# Fitting a minibinder to a plant reverse transcriptase

The surface this binder covers is mostly helical, a patch of aromatic and aliphatic side chains bordered by charged ones. It belongs to a non-LTR retroelement reverse transcriptase from Solanoideae, possibly just one domain of it. All structures and outcomes here are computed, so every effect on binding is a prediction.

Target: MWLQLQNRLNTTDRLKKWGLDIELKCVLCRLHLESRDHMYTRCPYSQQVWSKLLQWIQFVQAPYNNWSQYVLGIIDAAKGKTPTAQIFKLVYTEYVYAIWIERNHRIFEKDSRTWESLAREIAYICCVRASQKTMQAIHQFAF

Starting binder, three helices in 77 residues: NKLKKKIKELLEEMDELVDELEEEGADMDEFSMPIILVFVILGGDEDDDDEDDLELAIEYMEMYIDFFKDMLKFLKQ

Folding the sequences together gives this model.
Amino acid sequence: MWLQLQNRLNTTDRLKKWGLDIELKCVLCRLHLESRDHMYTRCPYSQQVWSKLLQWIQFVQAPYNNWSQYVLGIIDAAKGKTPTAQIFKLVYTEYVYAIWIERNHRIFEKDSRTWESLAREIAYICCVRASQKTMQAIHQFAF
Amino acid sequence: NKLKKKIKELLEEMDELVDELEEEGADMDEFSMPIILVFVILGGDEDDDDEDDLELAIEYMEMYIDFFKDMLKFLKQ
């Protein structure tokens, strides 16, 4: 299972030459070329959402200079059974999914939300989905 | 256990859907995050699998699988 997951991560560096628009700009910010790395680590839209969420749960993210450092930092922050790690894991998983869905809505459904609205929705969902282990801790944070 | 078996089944289904999406010309970079997310949820340590983490991973894998199926339908139009 873990080796299979790792093999999929390693294969994502191969870009398909579709002949399609590889210079397609990010639909979230419209400033830079779209890529996984841009969307989650440099996109102004995504970073405003993520920064608001980190501020909400009072979490200080370790700095990173590249994709590998980013992913390793996320794994380290999410690891373990502490309320802090469990809250981070929940918030990060909802953030990743929400950014993915917003990007696809803009591409396929032509519907968009402001970053403020998206951040608020993510926080709401996190509060609704919190486990008993994290419920008391997450509800103490003021959005 | 049952949850680990379900995760294995979902990973196989995701793998098949990703292969079909590639055949239809999808950019593999866009589909790497669901896999990374499963790795984040499970903590990178096979021996320390929490049932809550397994259930969360299953839930997100099922949501991504549904999205992959919709994307595949769109690309085949």

Changes are always in the binder. Each design is built from, and compared with, the best so far, called the working design.

## 1. S32E/P34Q/M63K

In helix 2, S32 hydrogen-bonds to target R36 and P34 has no steady partner. In helix 3, M63 rests on target Y97. The design ranks higher and becomes the working design. E32 forms a salt bridge with target R36, Q34 meets W100, and K63 keeps Y97, though near the like-charged R129. The new charge pair or the removal of a helix-straining proline could be responsible.

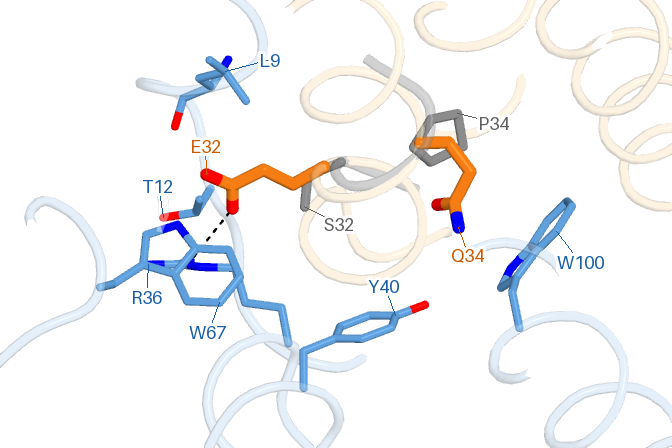
S32E and P34Q near target R36 and W100, with old side chains gray, new ones orange and target residues blue. The close-ups each come from a single predicted structure, whose polar contacts are dashed; only those that persist from model to model count as bonds in the text.

## 2. V18A/G43D/L56V

V18 touches target R8, loop residue G43 grazes I75 and K79, and L56 lies against T93. The ranking holds level, so the changes are dropped. D43 pairs with target K89, while the smaller A18 and V56 lose their contacts, perhaps cancelling any gain.

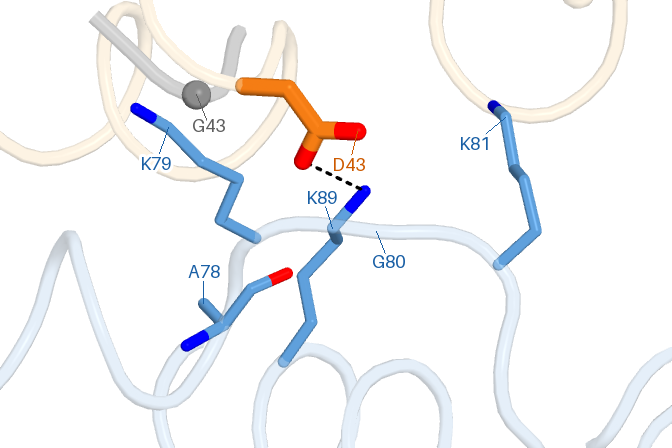
G43D beside target K79, K81 and K89.

## 3. M33L/I35F/K63F

M33 nestles among target Y40, W67, Y92 and V96, I35 touches L5 and L9, and K63 lies on Y97. This design ranks far lower, with no reliable binding arrangement. Branched leucine may fit the aromatic cluster less well than flexible methionine, but either new phenylalanine could also be at fault.

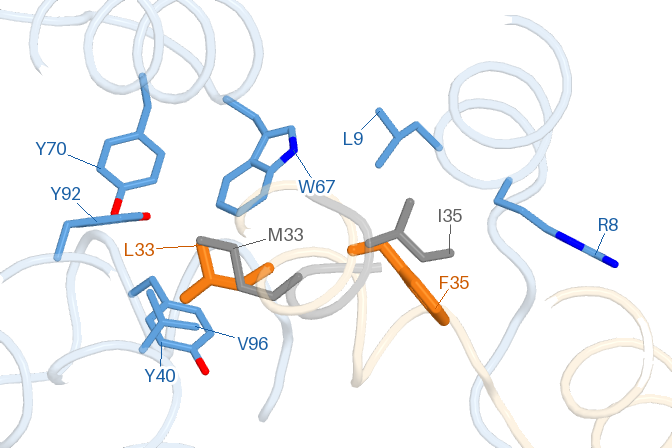
M33L and I35F laid onto the earlier pose, near target L9, Y40 and W67.

## 4. F74Y

F74, late in helix 3, contacts target L20. Adding a hydroxyl leaves the ranking about the same, and phenylalanine stays. Y74 leans on target F108 instead, apparently an even trade.

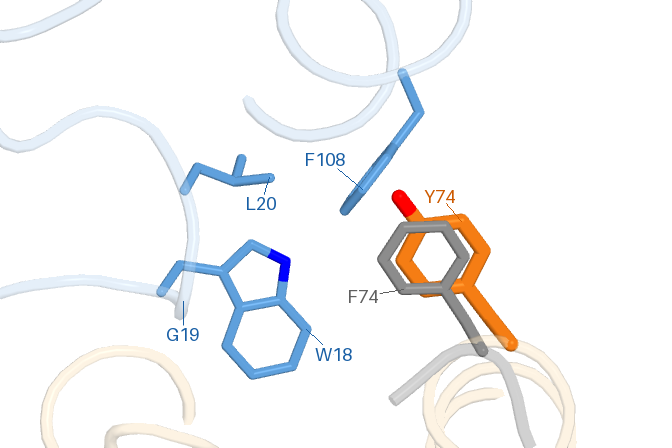
F74Y with target L20 and F108.

## 5. L11F

L11 in helix 1 touches target M1 and L5. The result is a tie, and the change is set aside. F11 retains only target L5, so extra bulk seems to add little here.

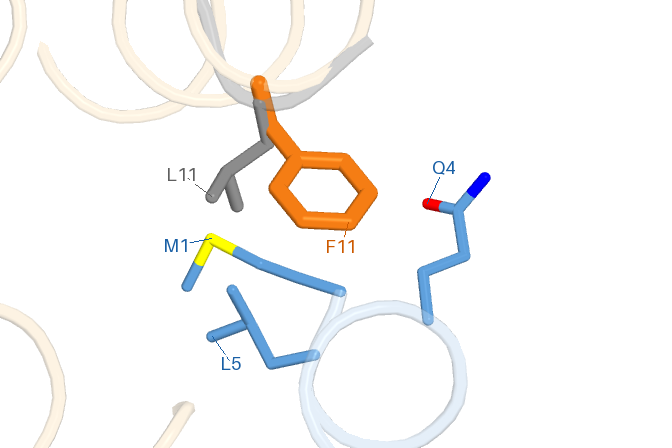
L11F beside target M1 and L5.

## 6. G43E

G43 only brushes target I75 and K79. With glutamate there, the design ranks lower. E43 touches target I75 without the salt bridge D43 made, and binder I41 loses its backbone hydrogen bond to target K89. The longer side chain may disturb the end of helix 2.

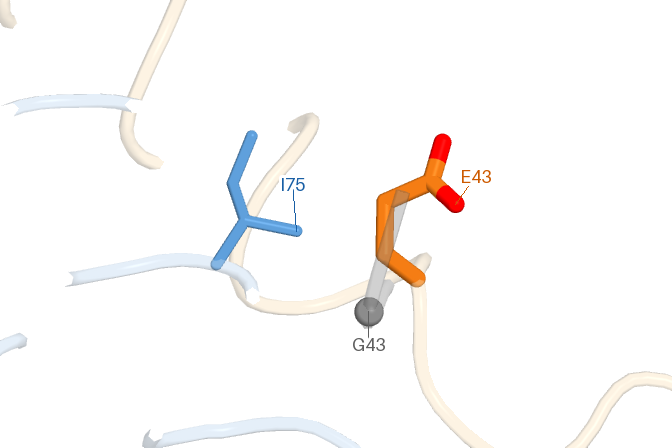
G43E next to target I75.

## 7. L37K/Y60K/F67L

L37 sits on target Y92, T93 and V96. Y60 contacts T93 and Y97 and hydrogen-bonds to E94 and R129, while F67 covers W100 and N104. The design ranks far lower and finds no dependable pose. Burying a charge at binder position 37 is a plausible cause, though two aromatic rings also disappear.

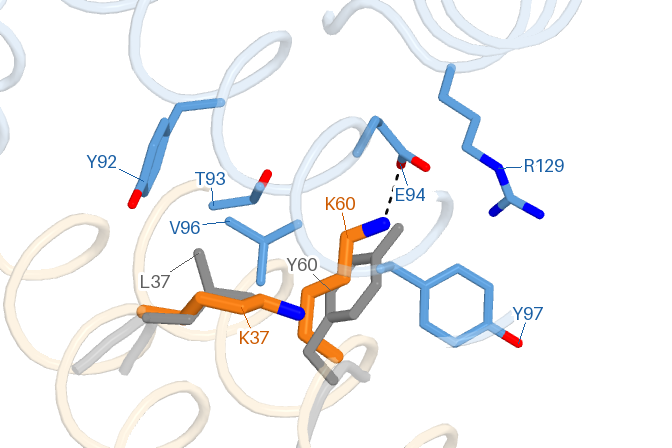
L37K and Y60K among target T93, E94, V96 and Y97.

## 8. F39Y/I41T/D52K

F39 contacts target W2, L5 and Q6, the backbone of I41 hydrogen-bonds to K89, and D52 pairs with K133. The combination ranks lower. Y39 keeps only target W2, T41 hardly reaches K89 or T93, and the charge reversal at 52 removes the salt bridge. Any of these losses could matter.

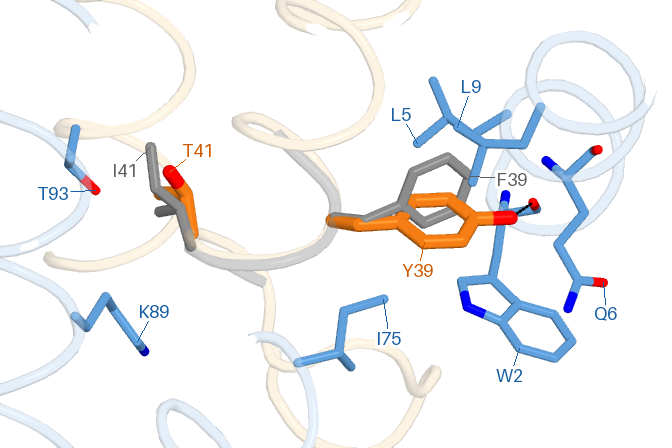
F39Y and I41T with target W2, L5, K89 and T93.

## 9. E30L/Y64M/F67L

E30 touches target W18 and pairs with R103, but lies near the like-charged E34. Y64 rests on target Y97 and W100, and F67 on W100 and N104. The rank barely moves, and nothing is kept. L30 settles against target E34, M39 and R103, while M64 and L67 make little contact. Relief of repulsion at 30 may offset the lost rings.

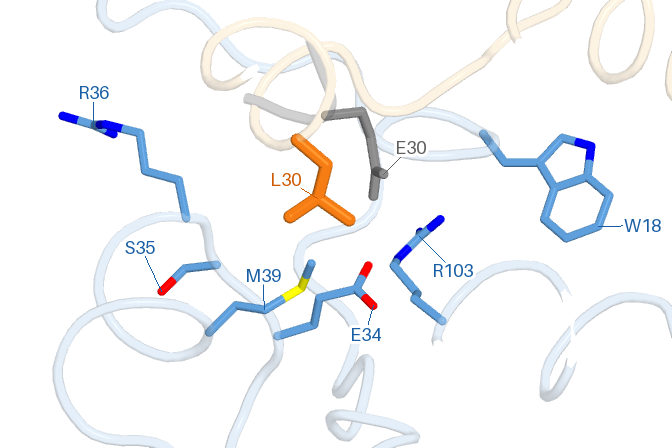
E30L near target E34, M39 and R103.

## 10. D19I/D29E/L56K

D19 pairs with target R8, D29 touches T12, and L56 contacts T93. The design ranks about level, leaving the working design in place. E29 bridges to target R36, and K56 bonds to T93 and E94, but I19 gives up R8. Added salt bridges need not bring a net gain.

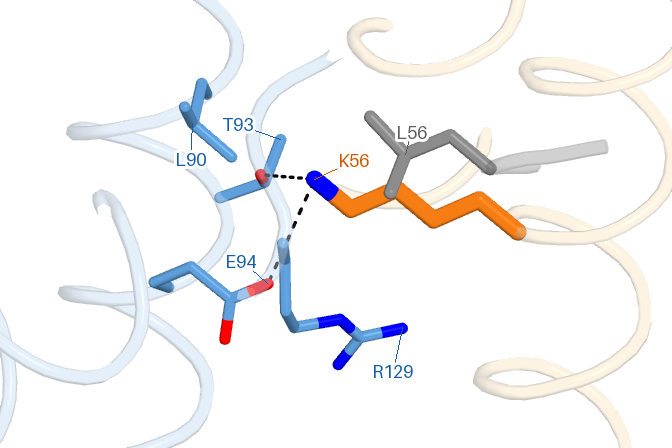
L56K beside target T93 and E94.

## 11. D29E/E30M/Y60R

D29 touches target T12, E30 sits by W18, R103 and E34, and Y60 contacts T93, E94, Y97 and R129. This set ranks higher and becomes the working design. E29 pairs with target R36, M30 lies against E34, S35 and M39, and R60 pairs with E94 while keeping Y97, despite nearby R129. The pose shifts, and helix 1 loses contacts with target M1, L5 and R8. Better charge matching may explain the gain, but D29E brought no net benefit in design 10, and no change is isolated.

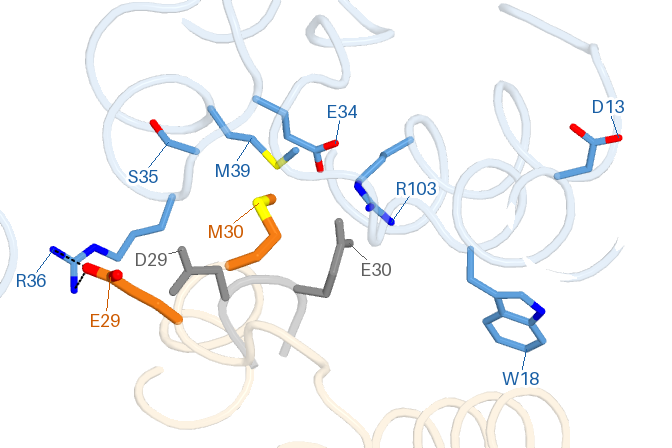
E30M and D29E near target E34, S35, R36 and M39.

## 12. E32N/L37K/D70S

E32 pairs with target R36, L37 covers T93 and V96, and D70 touches W18. The design ranks far lower, without a credible pose. L37K is shared with design 7, strengthening the suspicion that this spot rejects charge, although losing the acid at 32 may contribute.

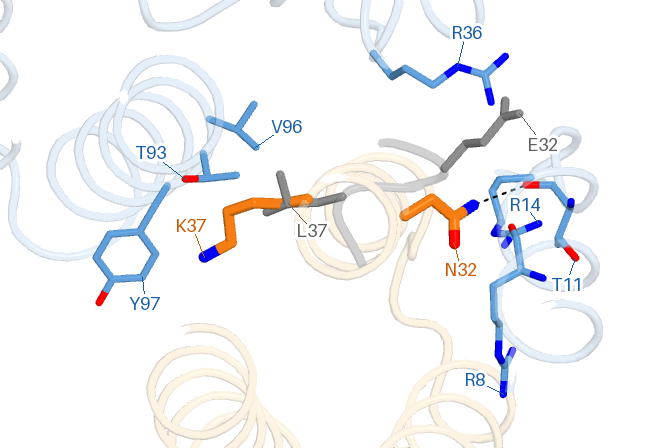
L37K and E32N with target R36, T93 and V96.

## 13. E29L/I36M/L56F

E29 bridges to target R36, I36 contacts V71, and L56 skims T93 and R129. Together the changes rank far lower, and no trustworthy pose emerges. Leucine cannot supply the salt bridge, but altered packing at 36 or 56 could equally be the cause.

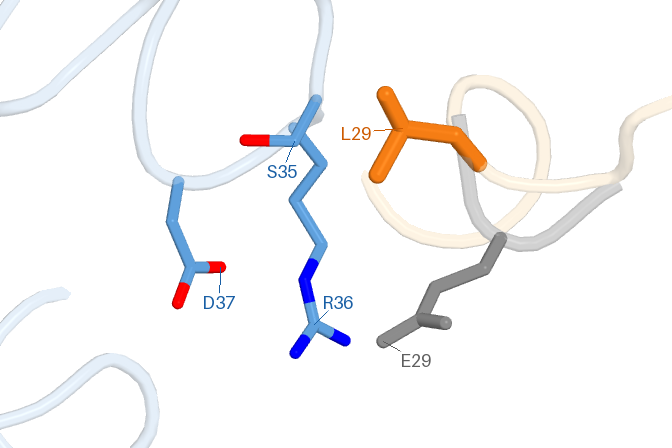
E29L laid onto the earlier pose, beside target S35, R36 and D37.

## 14. L37V

L37 lies on target T93 and V96. Shortening it makes the design rank lower. V37 touches the same pair, but the pose shifts and binder Q34 loses a hydrogen bond to target Y40. Leucine's reach may set the spacing between the proteins, and valine also suits helices less well.

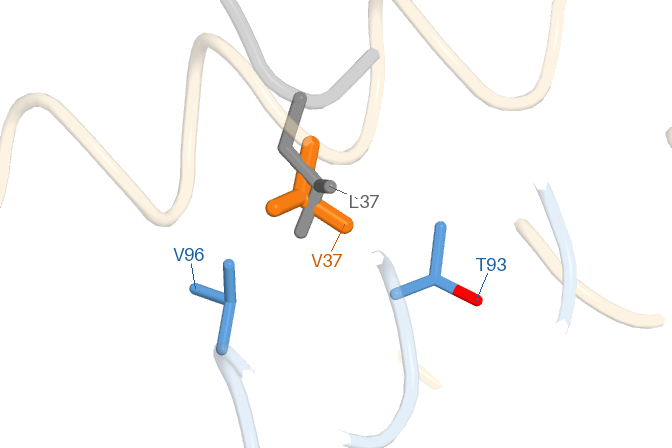
L37V against target T93 and V96.

## 15. Y64F

Y64 rests against target Y97 and W100. Without its hydroxyl, the design ranks higher and takes over as the working design. F64 keeps both partners, and binder D48 gains a salt bridge to target K89. The direct contacts do not explain the gain, though a ring with no polar group may be easier to bury.

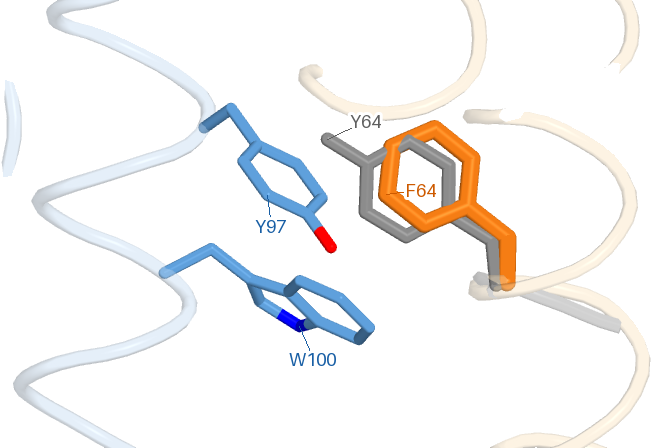
Y64F with target Y97 and W100, the old binder laid onto the new pose.

## 16. G25Y/F31W/Q34W

Loop residue G25 has no steady partner, F31 grazes target W100 and R103, and Q34 contacts W100. The design ranks far lower and has no convincing pose. The larger rings may crowd the interface, or the loop may need glycine's flexibility.

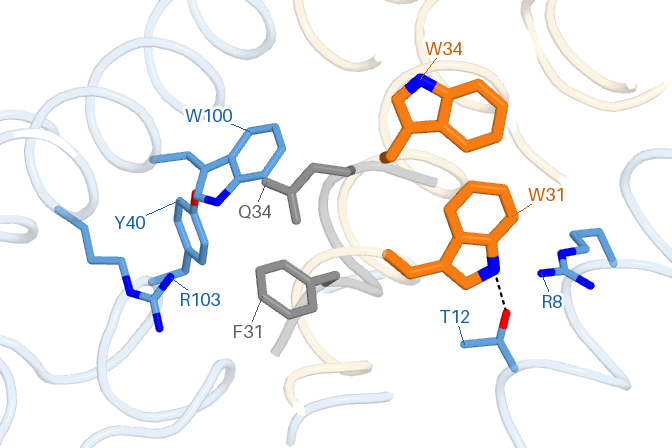
F31W and Q34W near target Y40, W100 and R103.

## 17. F67E

F67 spans target W100, N104 and F108. Glutamate here ranks far lower. In a shifted pose, E67 touches target I101 and hydrogen-bonds to N104, but leaves both aromatic partners. Since leucine was tolerated within design 9, placing a charge on this nonpolar patch probably matters more than losing the ring.

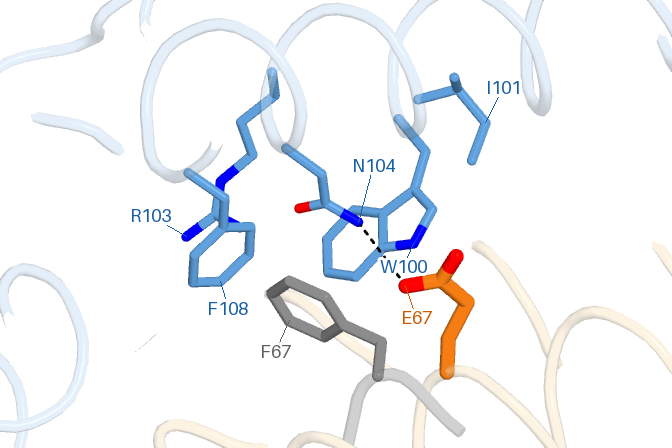
F67E among target W100, I101, N104 and F108.

## 18. A26E/M33P/F68Y

A26 and F68 have no steady partners, while M33 contacts target Y40, W67 and V96. The design ranks lower. E26 barely reaches target K17 and W18, Y68 stays unengaged, and P33 trades V96 for R36. Proline may strain helix 2 and underfill the site, though its effect is not isolated.

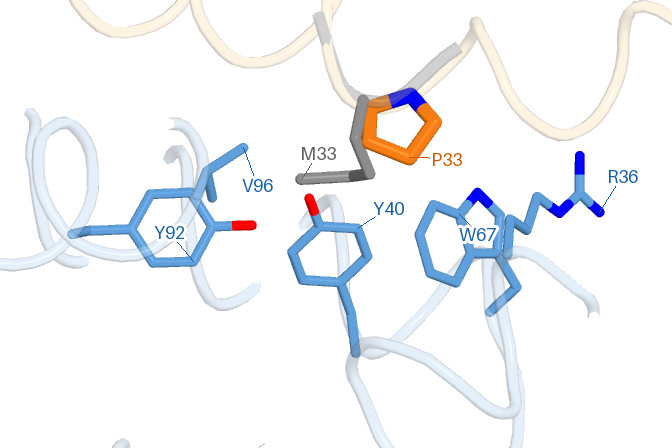
M33P beside target R36, Y40, W67 and V96.

## What this target wants

Design 15 is the best overall, carrying D29E/E30M/S32E/P34Q/Y60R/M63K/Y64F. It ranks far higher than the start, with a confidently predicted interface.

Final binder: NKLKKKIKELLEEMDELVDELEEEGADMEMFEMQIILVFVILGGDEDDDDEDDLELAIERMEKFIDFFKDMLKFLKQ

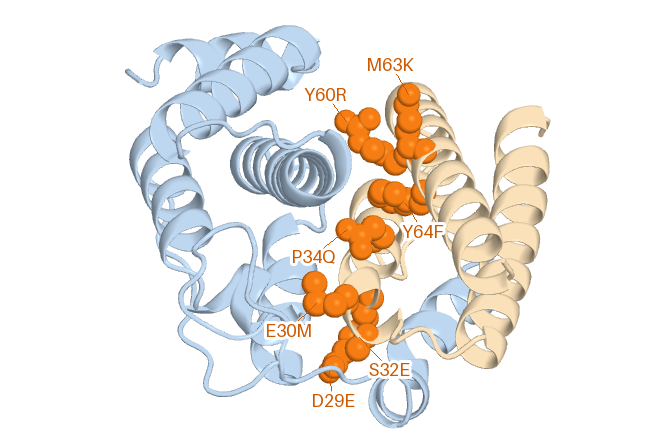
The final complex, with the target pale blue, the binder pale orange and side chains that differ from the start as orange spheres.

The predictions favor a nonpolar core on binder helices 2 and 3: leucine at 37 against target T93 and V96, and phenylalanines at 64 and 67 along target Y97, W100 and F108. Single changes support these three choices. With less direct evidence, they favor methionine at 33 by target Y40 and W67, and an uncharged side chain at 30 near target E34.

Around that core, the favored binder offers complementary charges: E29 and E32 for target R36, R60 for E94, D48 and D53 for K89, and E59 for R129. The predictions argue against charge at binder positions 37 and 67, a shorter side chain at 37, glutamate at 43, and several large rings added together around the start of helix 2.